# A minibinder for the glycine cleavage system transcriptional repressor

The site on the glycine cleavage system transcriptional repressor posed a mixed chemical problem. Its strands carried exposed hydrophobic side chains close to several carboxylates, so a binder had to cover greasy surface while accommodating charges that are costly to bury. All structures and outcomes here were computed from models of the interface, and none was measured.

Target sequence: MNTSIVLTVVSDDHPGVVEALSEVIADNGGNWTESSMLSLAGKFAGILLVQLPEENVESFFAELKALDSRGMQIVAQLSDSPPVFDSAREYSFELVGQDRPGIVHEITEVLADFGINVQELETTVQSASMSGESLFMAHARIFIPPGTDRDSLQEKLEDLANELMVDIELEA

Starting binder: SPRIRPRTVYLGDYTIDAVIDNDRGTAIFTTNDGVYEIELRGADDNGRYSLFDVFKQFLAEKERRAQ

Here is the predicted structure of the unmutated complex.
């Protein structure tokens, strides 16, 4: 019987990180399925899903722990059942505007107040190359729960956009 | 979603006015220091262009012209 394990990894960004992780997975009869991994600010990091025989879980965790001596910090958790996401409830959330400290917190606080699950989030700050002022850009894939008062959500997002002087777009 | 999407972003006194044309796959950015016409890439399954990607493409074009 196979079981699902969710892993996170953080390491210095150098050759062989993915190879080392994939080797441990393969040696334990595991299958690397879904993942999202990237290099950022000199680190390599990500999240991945592994399916492996239940009887191999203890040896798998032990071998993962051994990677710590090679500079790979790994957290592994059993995953009983992934959530079932209704794609009709998934939305694109887009935001563009002037960067400021705390902007991610202000945005995500509104989403959390409506019980909105953020499934993916990408942010970047880039200079607009005119007076050195920076543009903050975000896009997220979100899940809006059934029964959400959409008029109230829209009104709150418009209030937020006006307060932060950002442009917000929410699309199905 | 409308075919023509006007957007304005303020960065202090600097203004970025964008008009995104989903049907043509183009955007026109009017800023304090120039006008940029962008041929957009990366439409989704509904023929729409994400605001994030549109602005990234604009910034890439602005950088290209500055070189």
């Amino acid at each position: 019987m196979n079981t699902s394990i969710v892993l996170t990894v953080v390491s210095d960004d150098h050759p062989g990180v993915v190879e080392a992780l994939s080797e441990v997975i393969a040696d334990n009869g595991g299958n690397w399925t879904e993942s999202s991994m990237l290099s950022l600010a000199g680190k390599f990091a990500g999240i991945l899903l592994v399916q492996l025989p239940e009887e191999n879980v203890e040896s798998f965790f032990a071998e993962l722990k051994a990677l710590d001596s090679r500079g790979m910090q790994i957290v592994a958790q059993l995953s009983d059942s992934p959530p079932v996401f209704d794609s009709a409830r998934e939305y694109s959330f887009e935001l563009v505007g002037q960067d400021r400290p705390g902007i991610v917190h202000e945005i995500t606080e509104v989403l959390a107040d409506f019980g909105i699950n953020v499934q993916e989030l990408e942010t970047t700050v880039q200079s607009a190359s005119m007076s050195g002022e920076s543009l903050f850009m975000a896009h997220a894939r979100i899940f809006i729960p059934p029964g959400t008062d959409r008029d109230s959500l829209q009104e709150k997002l418009e209030d937020l956009a006006n307060e932060l002087m950002v442009d917000i777009e929410l699309e199905a | 979603s409308p075919r023509i999407r006007p957007r304005t972003v303020y960065l202090g006194d600097y203004t970025i006015d964008a008009v995104i044309d989903n049907d043509r796959g183009t955007a026109i950015f009017t800023t304090n220091d120039g006008v940029y016409e962008i041929e957009l890439r990366g439409a989704d399954d509904n023929g729409r262009y994400s605001l994030f990607d549109v602005f990234k493409q604009f910034l890439a074009e602005k950088e290209r012209r500055a070189q």

Every substitution was in the 67-residue binder, and residues numbered 94 or higher belong to the target. Each mutant was made from the best design so far and compared with it.

## The first strand and its neighbours

L to K at position 11, Y to F at position 14 and R to A at position 48 were predicted to make binding far worse. No reliable pose emerged. L11 had rested against target Q98, E133 and L135, R48 had formed salt bridges with E169 and E171, and Y14 had only grazed E133. Their separate effects could not be resolved.

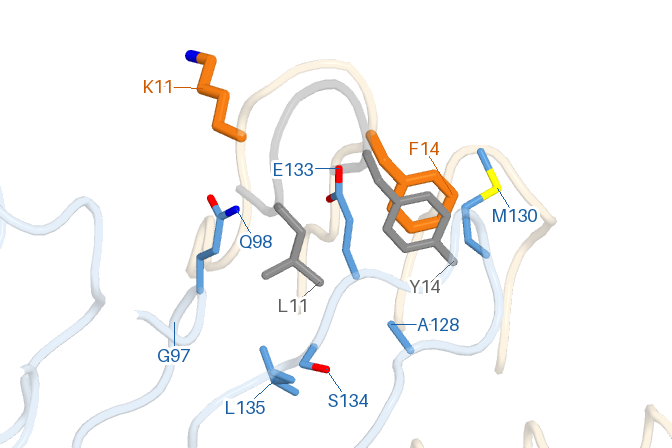
L to K at position 11 and Y to F at position 14, laid onto the earlier pose near target Q98, E133 and L135, with old side chains gray, new ones orange and target residues blue. Throughout, dashed lines are the polar contacts of just the one model drawn; the description keeps to bonds found in a majority of the models.

T to R at position 8 was expected to leave affinity about intact. Both side chains merely brushed target D167, so the added charge found no salt bridge. The starting design was kept.

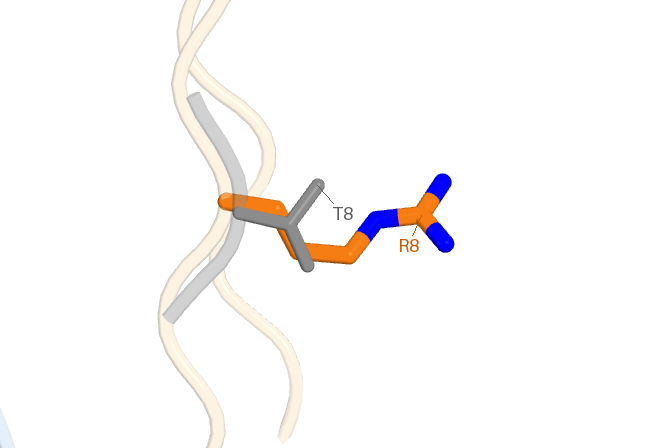
T to R at position 8, with no target residue close enough to draw.

After L to Y at position 11 and F to L at position 52, predicted affinity was far lower. The complex could not be modelled with confidence. F52, on the helix, had covered target E122, T124, M137, A138 and H139. Shrinking that side chain, crowding position 11, or both could have been responsible.

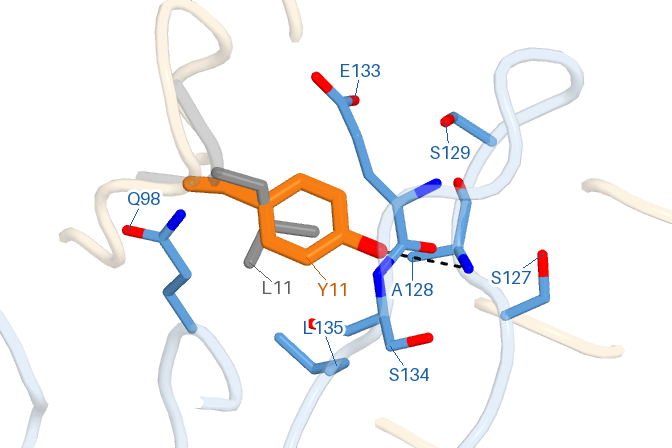
L to Y at position 11, near target Q98, E133 and L135.

Y to F at position 10 made little difference to predicted binding and was not kept. The ring settled against target M165, which tyrosine had barely reached, and the hydroxyl appeared dispensable.

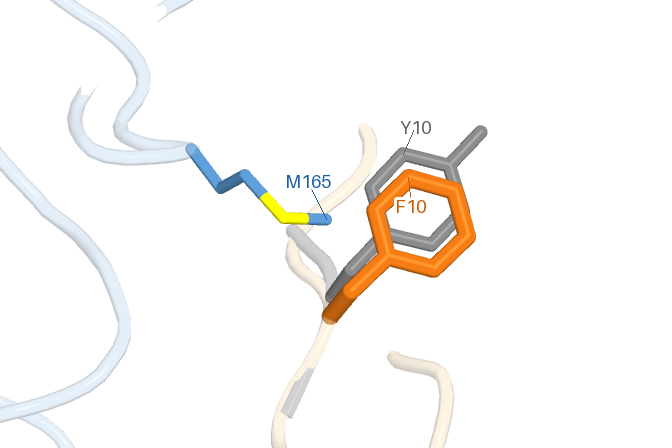
Y to F at position 10, beside target M165.

L to M at position 11 with L to I at position 59 was expected to leave affinity much as it was. M11 kept the leucine's partners and added target A128, while I59 held Q126, A128 and L135 but lost M137. These similar hydrophobic residues were tolerated together, but were not carried forward.

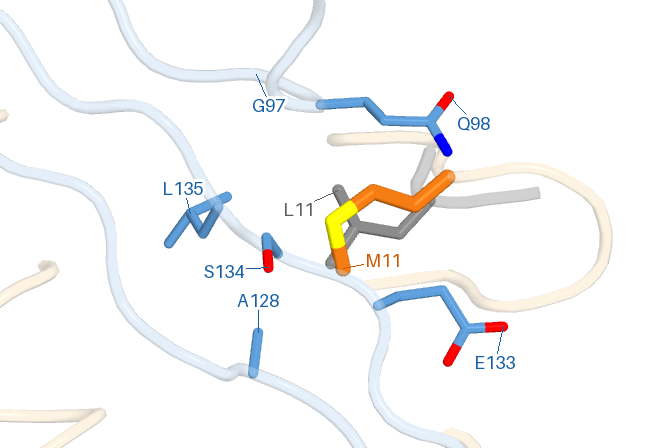
L to M at position 11, among target Q98, A128, E133 and L135.

## The helix face

After V to P at position 9 and F to Y at position 55, modelled affinity was lower. P9 left target G97, while Y55 stayed on V96, reached L135 and hydrogen-bonded to D167. The pose shifted, breaking the salt bridges from binder R5 to E169 and from R7 to D167. Proline, which lacks a backbone NH, may have disturbed the strand, but was not tested alone.

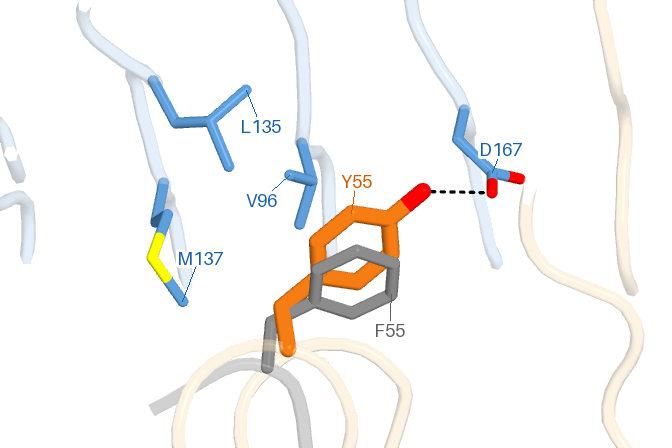
F to Y at position 55, near target V96, L135, M137 and D167.

T to R at position 8 with F to H at position 52 was predicted to make binding better. R8 still only brushed target D167. H52 kept the phenylalanine's packing partners, added T123 and hydrogen-bonded to T124, while the backbone hydrogen bond to E94 passed from position 52 to binder L51. Since R8 alone had been neutral, histidine was the likely contributor, its polar ring suiting a partly polar patch. This became the best design so far.

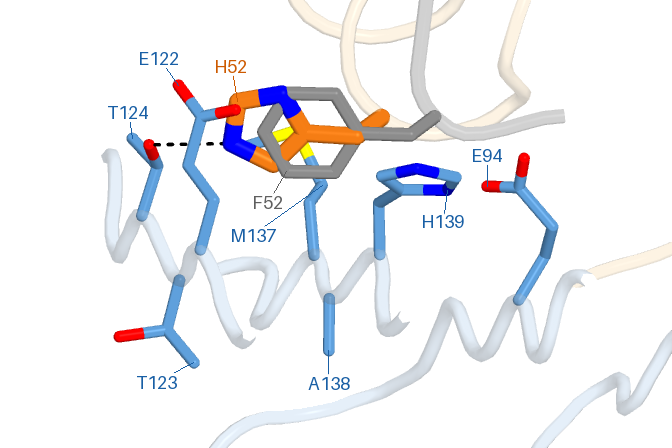
F to H at position 52, against target E122, T123, T124, M137 and H139.

## The acidic edge and nearby positions

R to Q at position 48 was expected to lower affinity. This loop arginine had formed a salt bridge with target E169 and leaned on E171, whereas glutamine made no lasting contact. A shorter, neutral side chain apparently could not replace it.

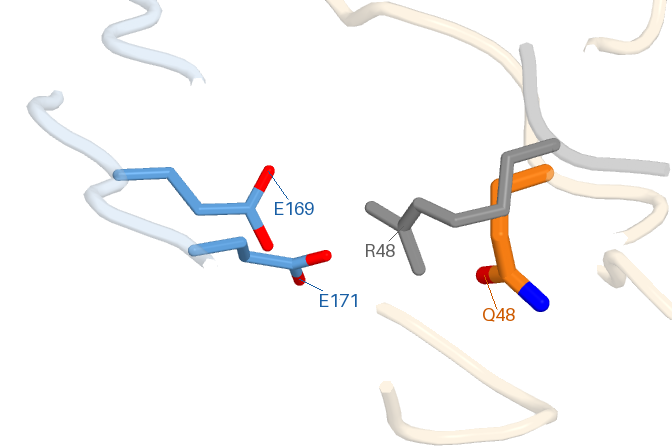
R to Q at position 48, near target E169 and E171.

After R to E at position 7, predicted affinity was far lower, with no dependable pose. R7 had bridged target D167 and E169 and hydrogen-bonded to the I168 backbone. Reversing its charge presumably turned attraction into repulsion.

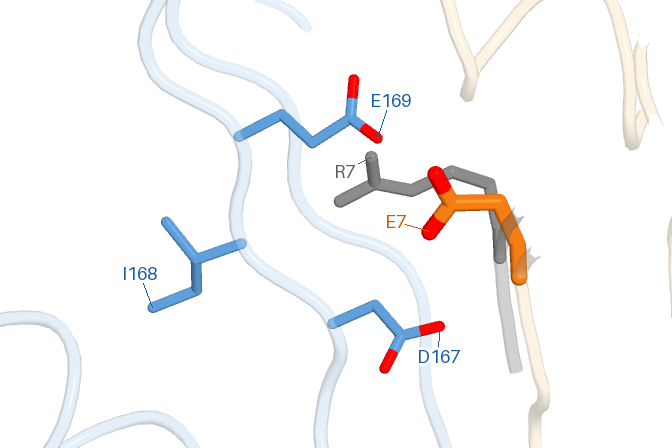
R to E at position 7, facing target D167, I168 and E169.

L to F at position 51, K to H at position 56 and K to R at position 62 made predicted binding worse. F51 kept target V96 but left E94, its backbone bonding to E169 instead. H56 held M137 but lost T124, and R62 gained S129 and M130. Binder R7 also lost its bond to I168, suggesting that the new contacts came at the expense of better ones.

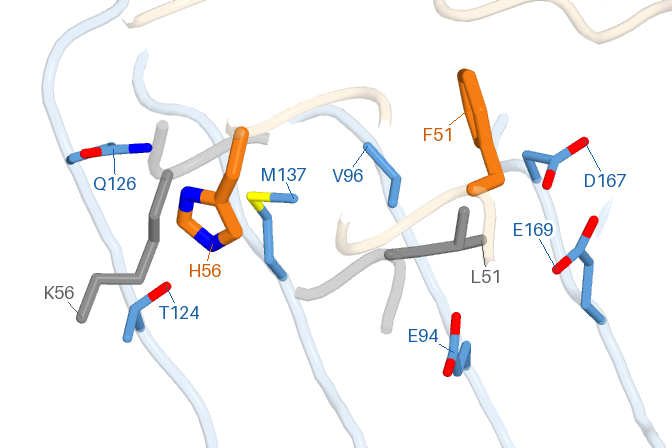
L to F at position 51 and K to H at position 56, near target E94, V96, T124 and M137.

R to E at position 5 with K to T at position 56 was expected to lower affinity greatly. The salt bridge to target E169 became a meeting of like charges. T56, much shorter than lysine, lost T124 and scarcely reached M137. Either change could have contributed.

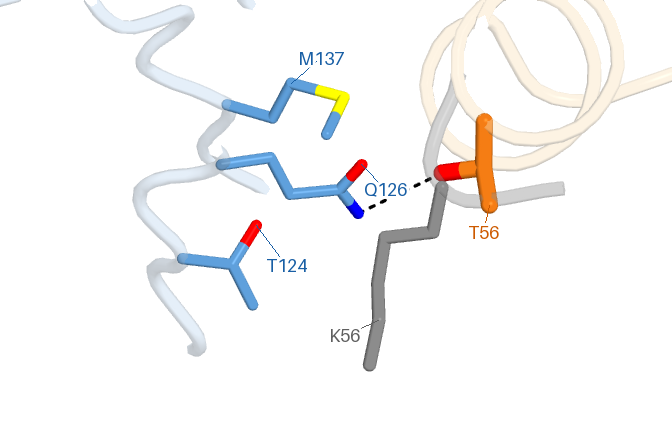
K to T at position 56, near target T124, Q126 and M137.

## Around L135, the M130 loop and the binder's N-terminus

After I to V at position 16, computed affinity was far lower. I16, in the second strand, had only grazed target L135, too little to explain such a drop. Binder V9 and H52 also lost some packing, so the missing carbon may have helped support the binder's own fold.

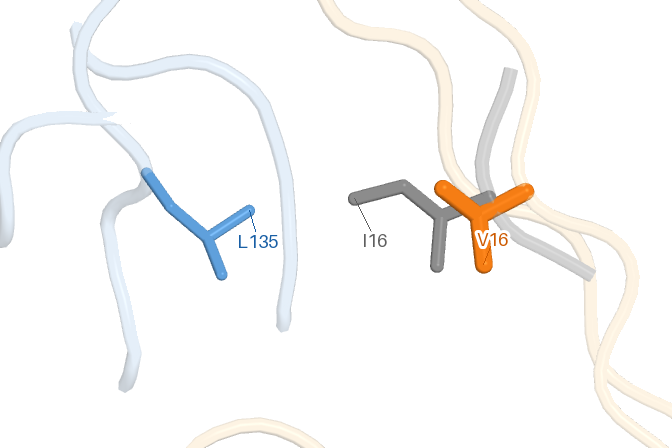
I to V at position 16, near target L135.

P to I at position 2, R to P at position 7 and F to I at position 55 were predicted to make binding far worse. No convincing pose remained. P2 had been peripheral, but the mutant gave up both the arginine paired with target D167 and E169 and the ring covering V96, L135 and M137.

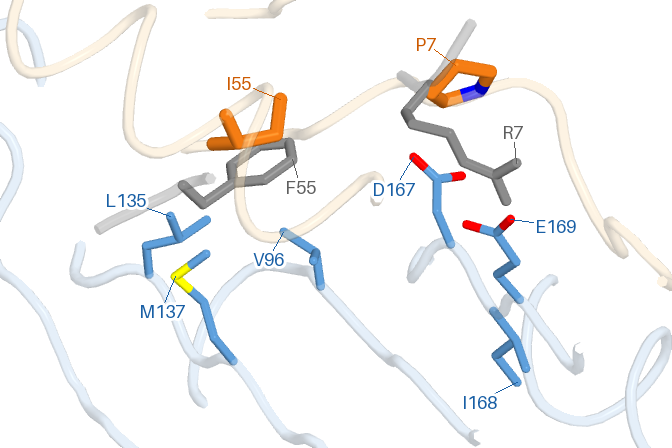
R to P at position 7 and F to I at position 55, near target V96, M137, D167 and E169.

R to E at position 7 with L to H at position 11 was expected to lower affinity sharply. The pose was again unresolved. E7 alone had done the same, so this revealed little about histidine in place of the leucine against target Q98 and L135.

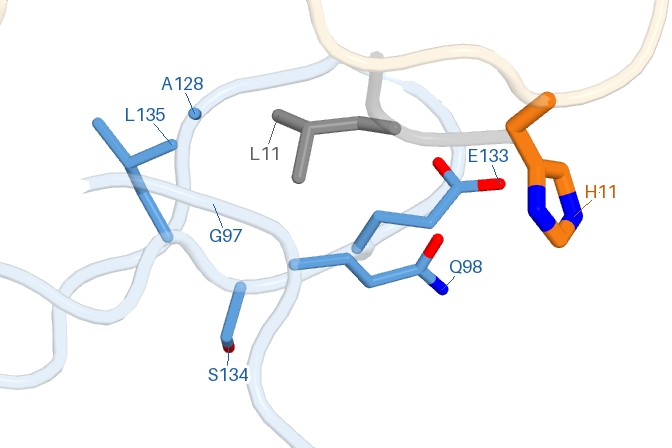
L to H at position 11, laid onto the earlier pose near target Q98, E133 and L135.

After P to R at position 2, R to S at position 41 and K to D at position 62, predicted affinity was higher. R2 hovered near target E169 and E171, perhaps adding long-range attraction, and neither residue at position 41 held a contact. D62 lay against M130, where K62 had barely reached A128. No single substitution could be credited, and all three entered the best design so far.

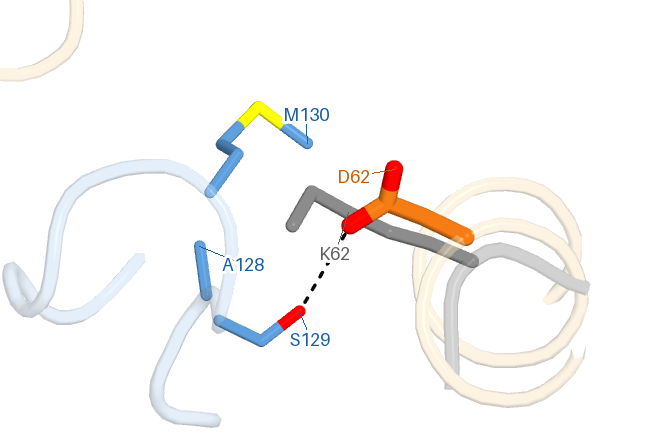
K to D at position 62, beside target A128, S129 and M130.

D to G at position 33 made predicted binding better. The loop aspartate had just grazed target M130, and glycine made no steady contact, but binder T31 now met M130 and D62 met S129. Removing the side chain may have let the two proteins settle closer here. This became the best design so far.

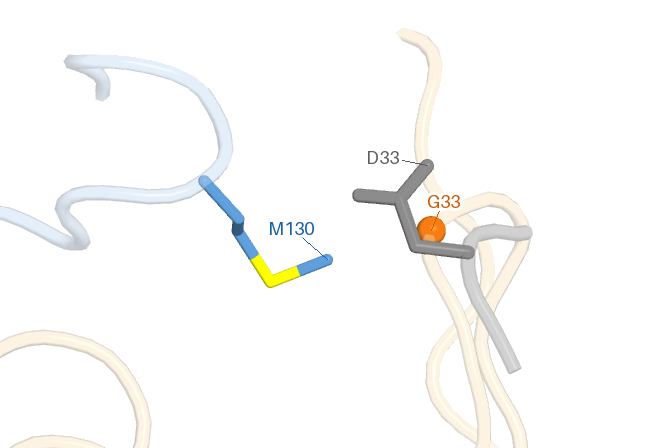
D to G at position 33, near target M130.

S to I at position 1, R to K at position 5 and F to L at position 55 were expected to lower affinity greatly. I1 lost a faint contact with target E171, and L55 kept V96 and L135 but lost M137. K5, though still positive, held neither of the arginine's salt bridges to E94 and E169, suggesting that reach and shape mattered alongside charge.

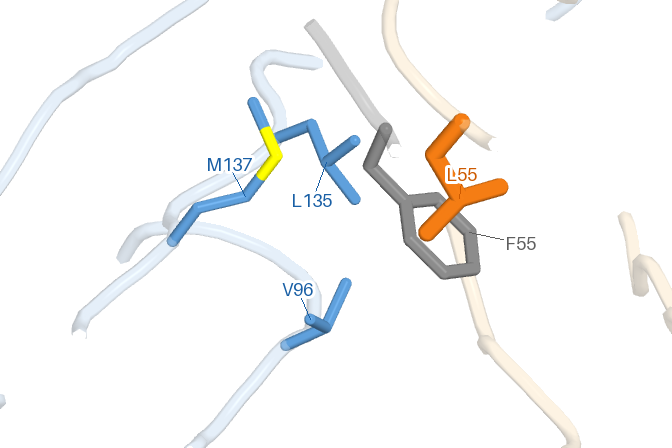
F to L at position 55, against target V96, L135 and M137.

## What the target wanted

The best design overall carried R2, R8, G33, S41, H52 and D62. It was predicted to bind far better than the start, with a confidently modelled interface.

Final binder: SRRIRPRRVYLGDYTIDAVIDNDRGTAIFTTNGGVYEIELSGADDNGRYSLHDVFKQFLAEDERRAQ

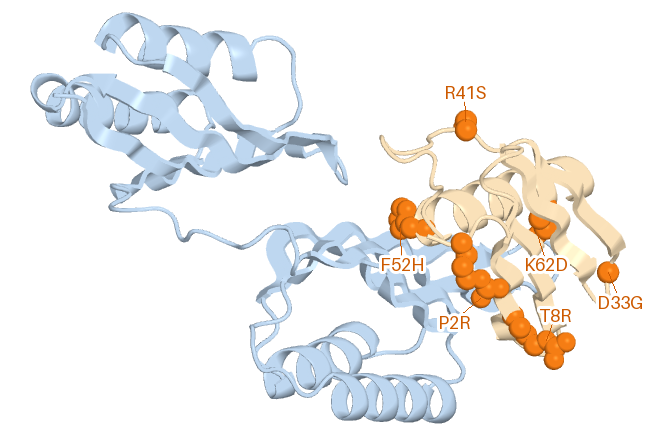
The whole final complex, with the target pale blue, the binder pale orange and side chains that differ from the start as orange spheres.

The predictions favored arginines at binder positions 5, 7 and 48, facing target E94, D167, E169 and E171, with single substitutions supporting the latter two positions. They favored a histidine at position 52, able both to pack and to hydrogen-bond to T124. Binder L11, L51, F55 and L59 covered the hydrophobic surface of V96, L135 and M137, with K56 reaching across T124 and M137. Positions 51, 55 and 56 were changed only in combinations, so their needs were less certain. Near the target's M130 loop, the models preferred glycine to aspartate at position 33 and accommodated D62, while positions 8 and 10 tolerated the changes tried.

The predictions argued against acidic residues facing the target's carboxylates and against trimming I16, despite its marginal contact. More tentatively, they also disfavored proline in the first strand and smaller side chains at position 55.